# Editing a nanobody against a Flavobacterium DUF6438 protein

The surface our nanobody covers is a patch of loops and neighboring helix, where aromatic rings lie among exposed backbone groups and a few charges. It belongs to a DUF6438 domain-containing protein from Flavobacterium. The structures and binding effects we discuss are all predicted by computation, not measured.

Here is the target: MRKAILLIIITQFLANCSSGKINSRFEKMIFHTSKCFGTCPEYHLELNQNKKIKLYIEKAYQNYKIDSTRIGFYRGKLDKETYNEFLSILEKIDLEKSGTKAPPVEPNTITLSEGSQLTLILYIDNKRKPMRYIYPAGLMQDLMAFLYKISKDKSLTKVNEKLEIESLN

And the starting nanobody: QVQLVESGGGLVQAGGSLRLSCAASGSNFEDYSPGWYRQAPGKQRELVAAINNFGEIKYADSVKGRFTISRDNAKNTVYLQMNSLKPGDTAVYYCNLFLSSEFLLETYWGQGTQVTVSS

The predicted pose of the binder on its target:
Amino acid sequence: MRKAILLIIITQFLANCSSGKINSRFEKMIFHTSKCFGTCPEYHLELNQNKKIKLYIEKAYQNYKIDSTRIGFYRGKLDKETYNEFLSILEKIDLEKSGTKAPPVEPNTITLSEGSQLTLILYIDNKRKPMRYIYPAGLMQDLMAFLYKISKDKSLTKVNEKLEIESLN
Amino acid sequence: QVQLVESGGGLVQAGGSLRLSCAASGSNFEDYSPGWYRQAPGKQRELVAAINNFGEIKYADSVKGRFTISRDNAKNTVYLQMNSLKPGDTAVYYCNLFLSSEFLLETYWGQGTQVTVSS
């Protein structure tokens, strides 16, 4: 009787984890956005498996004007729903194709001097996968748009100390 | 809804001048970074000049000192003053509006205006 109840609980617990396959494999993400000729914010966002975020803002804009009040270091923690949405998007992406090489960029297909270079570094399955895009498409574009949204997450609080952030190398 | 209309192209002798204009409608022009690109037959489209919403300017090396970009936000218009024209400047010239946001590049192109420089 007690052993059968314990097996049922364990089986239900394992079944509930089946939809979150990427969740157990994801360790850390770095999202970096470079300057461009226009009003591209310069962010360095780190997100870990504990839903904690660090953000460095080197340049920011409001209504297409420089917003120097946003410059600095931030800490926060995503709520469960936002974190799970991030993982859901990430799970749909074919990382084997996306993560092996920096994609080439055709200069004559890009408006005006190269938009912001977007760097994504994923730590999954104990492997570091850096990726770089100027013109992401499809699901990668959806991920990048979501990461810009996380860089404005309501949990972010500006801190007075310089935070340690990982090099993009 | 954003529309760009170029004007001021034509045929000119080498050493002459032209002034291109591009009138924008359907946008808040002052937030955009307008520019001029050109495409000669058999060549790829290349940047000629651009001016961002902060007043920073870029020129292609081949036009520095000869071309001047300017903008008039009150008229929603970007200009390209082209002086000391050379036969190698012959191309279709395209106006462009560029707007970057956090995760999106918005771009709009005009239909182009022909510039022909005869020797």

Numbering is sequential along each chain, with no antibody scheme. Each step edits the running best, initially this nanobody.

## Step 1: Asn52Ser

With Asn52Ser, the nanobody is predicted to bind more weakly. In CDR2, Asn52 lies against target Phe37 and hydrogen-bonds to its backbone. Serine may be too short to do both, though the variant has no reliable pose to check. We keep asparagine.

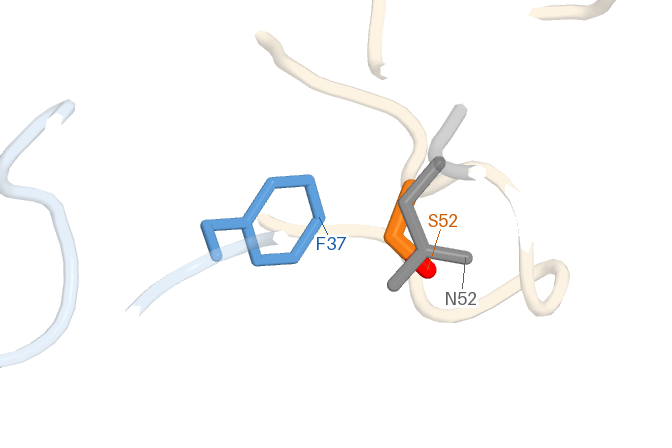
Asn52Ser beside target Phe37, with the old side chain gray, the new one orange and target residues blue. Throughout, dashed lines are the polar contacts of just the one model drawn; the text goes by what most predictions agree on, which may be fewer bonds.

## Step 2: Ser33Tyr, Asn52His, Leu99Met

Together, Ser33Tyr, Asn52His and Leu99Met underperform badly in silico. Originally, Ser33 in CDR1 grazes target Gly38, and Leu99 in CDR3 meets target Tyr64. Larger rings at 33 and 52 might crowd the target's Phe37 loop, but no dependable pose emerges. We discard the set.

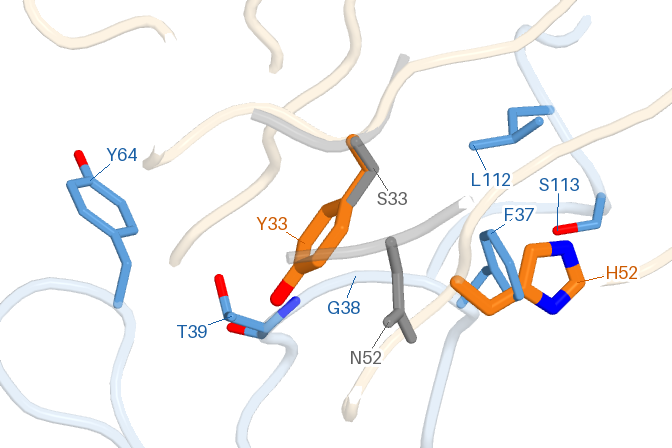
Asn52His and Ser33Tyr, laid onto the earlier pose, near target Phe37, Gly38 and Thr39.

## Step 3: Phe98Pro

Phe98Pro, in CDR3, leaves predicted binding essentially unchanged. The ring's contact with target Thr111 gives way to a faint touch on Tyr135. Binder Leu105 loses Tyr135, while Glu102 gains a hydrogen bond to target Tyr43 and Trp109 reaches target Ile110. These shifts may cancel, and the running best stands.

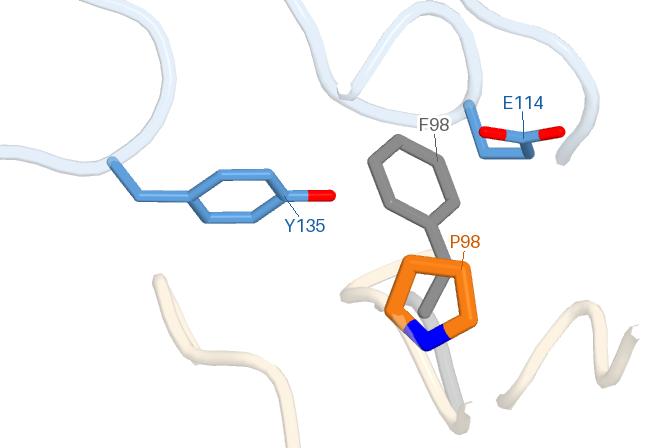
Phe98Pro near target Glu114 and Tyr135, with the old binder laid onto the new pose.

## Step 4: Ala50Pro, Asn96Gln, Leu105Phe

After Ala50Pro, Asn96Gln and Leu105Phe, predicted binding is again about unchanged. The pose shifts: Pro50 keeps target Phe37, Gln96 reaches Tyr135, and Phe105 leaves Tyr135 for the target's helix around Met144. But binder Leu99 loses target Tyr64 and Phe103 loses Ala145, so contacts seem to be traded. Nothing carries forward.

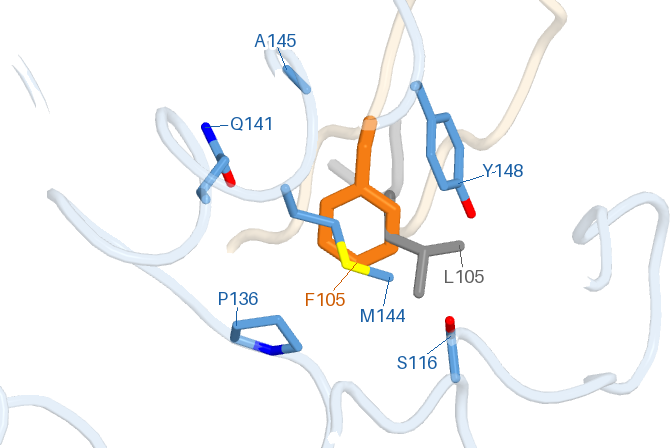
Leu105Phe near target Pro136, Met144 and Tyr148, with the old binder laid onto the new pose.

## Step 5: Asp31Ile

Asp31Ile is predicted to bind more tightly. Both versions of this CDR1 residue rest against target Tyr64, so the partner stays while the chemistry changes. An aliphatic side chain probably suits that ring better than a carboxylate, which is costly to shield from water. This becomes the running best.

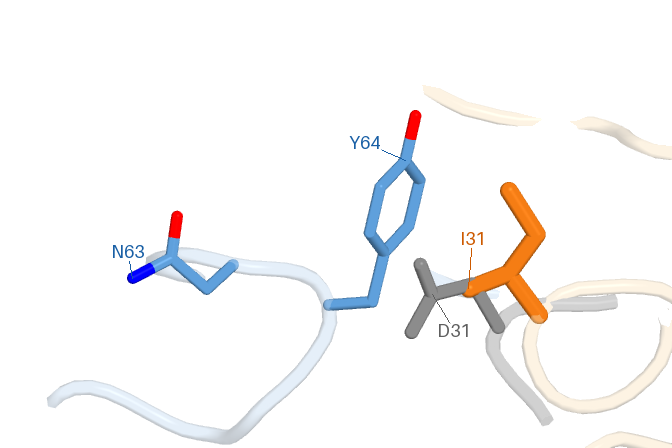
Asp31Ile beside target Asn63 and Tyr64.

## Step 6: Glu56Phe, Lys58Asn, Leu99Tyr

The combination of Glu56Phe, Lys58Asn and Leu99Tyr is computed to be strongly unfavorable. Beforehand, Glu56 brushes target Phe37, Leu99 brushes Tyr64, and Lys58 in CDR2 contacts Phe37 while forming a salt bridge with target Glu114. Neutral asparagine cannot supply that charge, a plausible cost, although the new pose is uncertain. We drop all three.

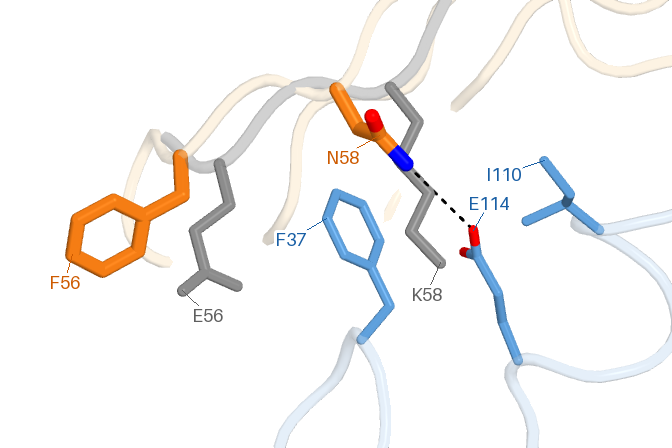
Lys58Asn and Glu56Phe near target Phe37, Ile110 and Glu114.

## Step 7: Asn52Pro, Lys58His, Leu104Val

With Asn52Pro, Lys58His and Leu104Val, predicted binding is sharply reduced. Leu104 only skims target Tyr64, but the other edits replace two neighbors of target Phe37, and mostly neutral histidine is a poor salt-bridge partner for Glu114. Without a trustworthy pose, that explanation stays tentative. The running best remains.

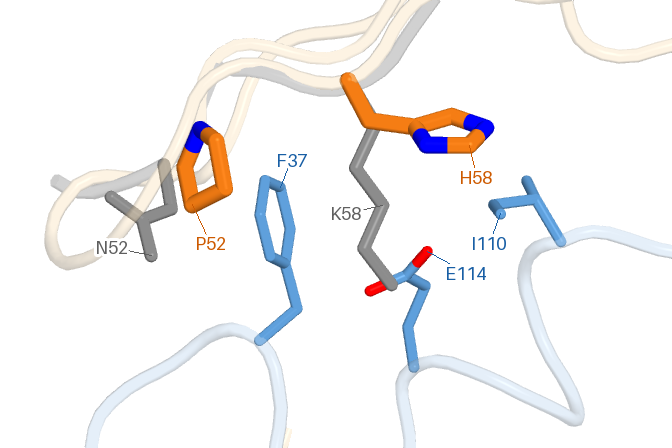
Lys58His and Asn52Pro, laid onto the earlier pose, near target Phe37 and Glu114.

## Step 8: Phe54Leu, Ser100Gln, Phe103Leu

The design carrying Phe54Leu, Ser100Gln and Phe103Leu outperforms the running best in silico. Leu54 retains target Thr39 and Tyr61. In CDR3, Gln100 keeps the backbone hydrogen bond to Thr39 and extends to target Cys36, Cys40 and Gly115. Leu103 adds target Pro136 and Met144 to Ala145 and Tyr148, and binder Ser101 gains a hydrogen bond to Thr39's backbone.

CDR3 appears to fit more closely, though we cannot credit any single edit. All three carry forward.

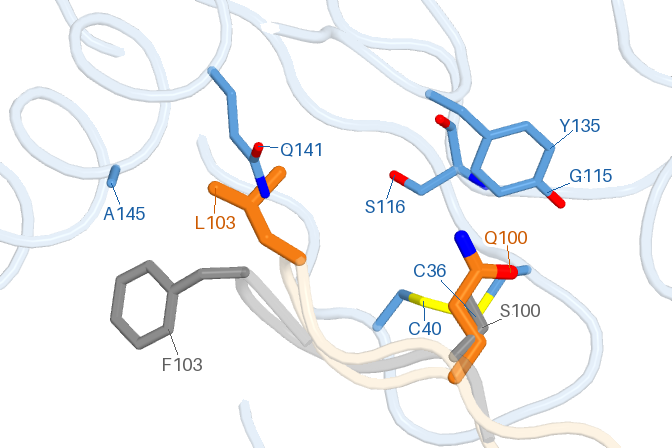
Ser100Gln and Phe103Leu near target Cys36, Cys40, Gly115 and Ala145.

## Step 9: Leu99Phe, Ser101Arg, Leu105Asn

Leu99Phe, Ser101Arg and Leu105Asn yield a design predicted to bind more weakly. Positions 99 and 101 still meet target Tyr64, but both Arg101 and Gln100 lack the earlier hydrogen bonds to Thr39. Polar Asn105 hardly reaches target Tyr135. Those losses probably outweigh Gln100's new bond to the target's Ser116 backbone, and we leave these edits behind.

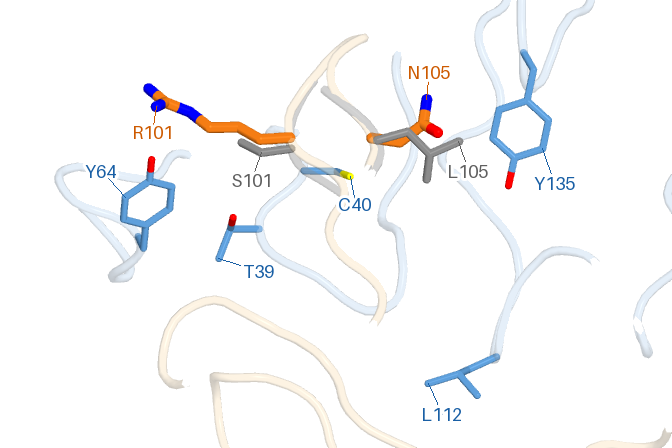
Ser101Arg and Leu105Asn near target Thr39, Tyr64 and Tyr135.

## Step 10: Ile31Asp, Gln100Asn, Ser101Asp

Predicted binding is reduced by Ile31Asp, Gln100Asn and Ser101Asp. The first returns a charge to target Tyr64, undoing step 5. The shorter Asn100 exchanges glutamine's contacts for a hydrogen bond to the target's Glu114 backbone, while Asp101 finds no lasting partner. CDR3 seems to lose its hold on Thr39, and the set is discarded.

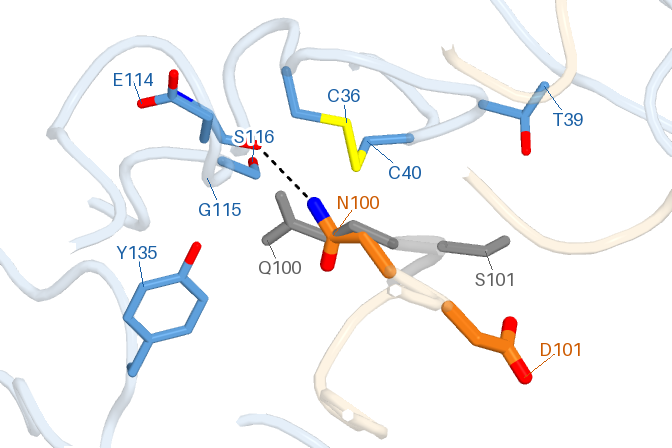
Gln100Asn and Ser101Asp near target Cys36, Thr39 and Glu114.

## Step 11: Thr107Asn

Thr107Asn is computed to be roughly neutral. Neither residue at this CDR3 position touches the target consistently, which may be why. Elsewhere, binder Tyr37 gains target Leu112 and Leu54 loses Thr39. The running best stays.

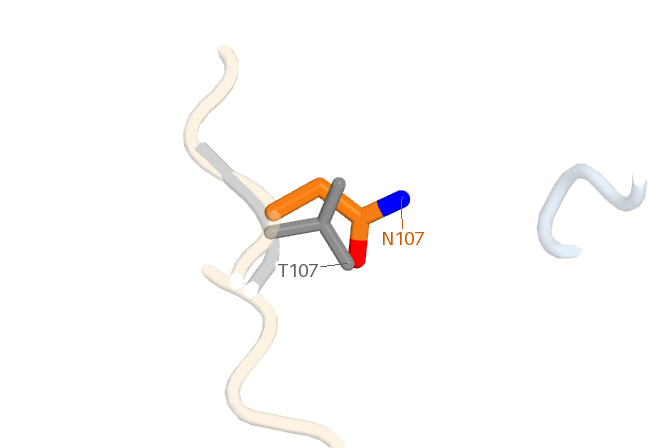
Thr107Asn, with no target residue close enough to draw.

## Step 12: Ser33Ala, Phe98Leu, Thr107Asn

Ser33Ala, Phe98Leu and Thr107Asn together are computed to be favorable. Ala33 settles against target Phe37, which serine only grazed, and Leu98 meets target Leu112 in place of Thr111. These nonpolar pairings may outweigh the contacts that binder residues 54, 100 and 101 give up. Asn107 just brushes target Glu106 and was neutral alone, so the gain probably comes from one or both of the others. This is our new running best.

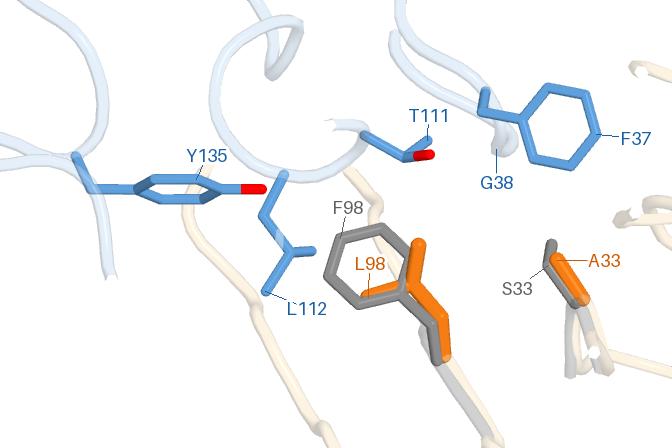
Phe98Leu and Ser33Ala near target Phe37, Thr111 and Leu112.

## Step 13: Ile31Tyr, Ile51Met, Leu99Ile

The variant with Ile31Tyr, Ile51Met and Leu99Ile is predicted to bind far more weakly. Positions 31 and 99 still contact target Tyr64, and 51 still skims Phe37, so the contacts do not explain the drop. We keep the earlier residues.

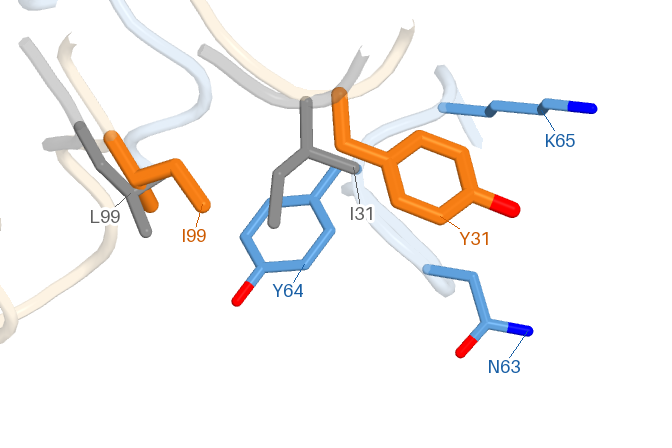
Ile31Tyr and Leu99Ile near target Asn63, Tyr64 and Lys65.

## Step 14: Asn52Leu, Gln100Leu, Asn107Tyr

Asn52Leu, Gln100Leu and Asn107Tyr underperform by a wide margin in silico. In the running best, Asn52 and Gln100 both hydrogen-bond to the target's Phe37 backbone, and Gln100 also bonds to Tyr135. The leucines still touch that loop, but their side chains cannot make these bonds, probably leaving polar groups unsatisfied. Tyr107 has no stable partner. Despite new framework contacts, the set is dropped.

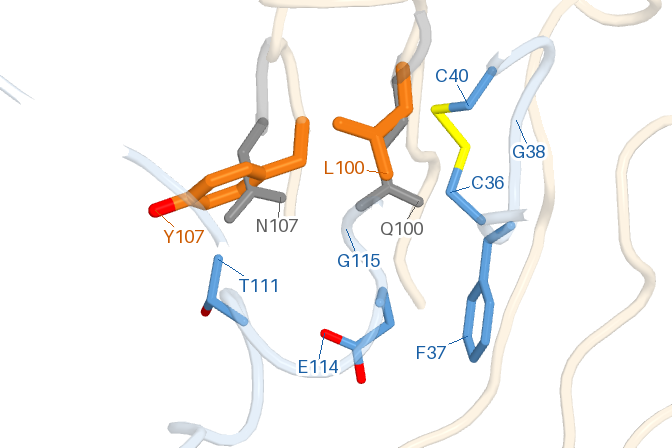
Gln100Leu and Asn107Tyr near target Cys36, Phe37 and Thr111.

## Step 15: Ala33Trp, Asn53Ser, Leu103Ile

With Ala33Trp, Asn53Ser and Leu103Ile, predicted binding is greatly reduced. Trp33 spreads over target Phe37 and Gly38, while Ser53 loses asparagine's hydrogen bond to the Tyr64 backbone. Ile103 gains target Gln141 but gives up Met144 and Tyr148, and Gln100 loses its bond to Thr39. Added bulk and altered branching may unseat the loops. The running best holds.

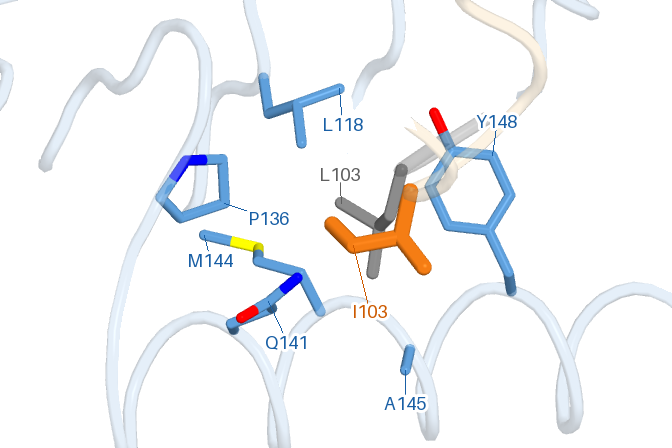
Leu103Ile near target Pro136, Gln141, Met144 and Tyr148.

## Step 16: Leu54Arg, Gln100Leu, Leu103Phe

The set Leu54Arg, Gln100Leu and Leu103Phe is computed to be unfavorable. Arg54 keeps target Tyr61 and Ile66 and adds a hydrogen bond to the Gly38 backbone. However, Leu100 trades glutamine's side-chain bonds for nonpolar contacts, Phe103 retains only target Tyr148, and Ser101 loses its bond to Thr39. The CDR3 losses likely dominate, and we adopt none of it.

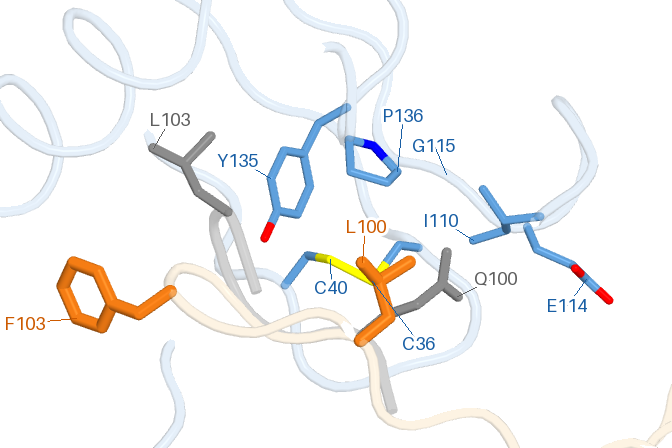
Gln100Leu and Leu103Phe near target Cys36, Cys40, Tyr135 and Pro136.

## Step 17: Leu99Phe, Ser101Thr, Asn107Leu

Leu99Phe, Ser101Thr and Asn107Leu give a nanobody predicted to bind much more weakly. Phe99 keeps target Tyr64, Thr101 keeps the Thr39 hydrogen bond, and Leu107 gains target Thr111. Binder Leu54 loses target Tyr61, but that hardly explains so large a fall. The edits are discarded.

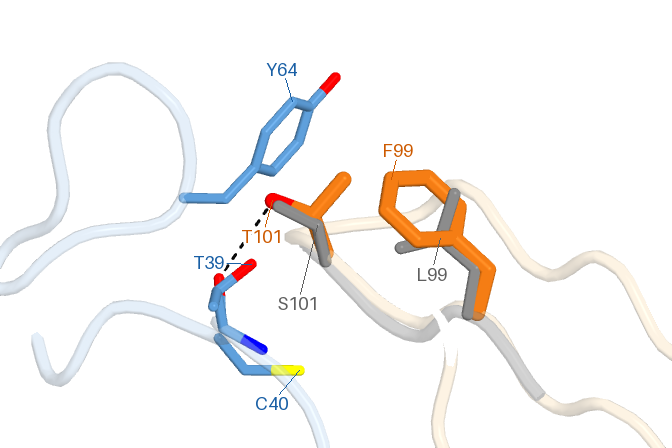
Ser101Thr and Leu99Phe near target Thr39, Cys40 and Tyr64.

## What this target wants

The overall best comes from step 12 and carries Asp31Ile, Ser33Ala, Phe54Leu, Phe98Leu, Ser100Gln, Phe103Leu and Thr107Asn. It far outperforms the start in silico, with a confidently modelled interface.

Its sequence is: QVQLVESGGGLVQAGGSLRLSCAASGSNFEIYAPGWYRQAPGKQRELVAAINNLGEIKYADSVKGRFTISRDNAKNTVYLQMNSLKPGDTAVYYCNLLLQSELLLENYWGQGTQVTVSS

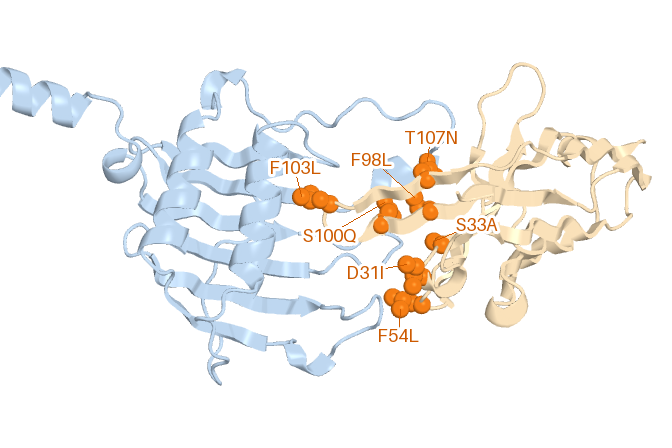
The final complex, with the target pale blue, the binder pale orange and side chains that differ from the start as orange spheres.

The predictions favor aliphatic side chains on the target's nonpolar patches: binder Ile31 and Leu99 at Tyr64, Ala33 at Phe37, Leu54 at Tyr61 and Ile66, Leu98 at Leu112, Leu105 at Tyr135, and Leu103 against the helix bearing Met144 and Tyr148.

They also favor hydrogen-bonding side chains facing the target's exposed backbone: binder Asn52 and Gln100 at Phe37, Ser101 at Thr39, and Asn53 at Tyr64. Binder Lys58 and Glu102 complement the charges of target Glu114 and Lys152, although Glu102 is never varied.

The clearest things to avoid, each tested alone, are aspartate at binder position 31 and serine at 52. Evidence from combined edits also argues, less firmly, against large rings at 31, 33 or 99, removing the charge at 58, and replacing the amides at 52 and 100 with hydrocarbon.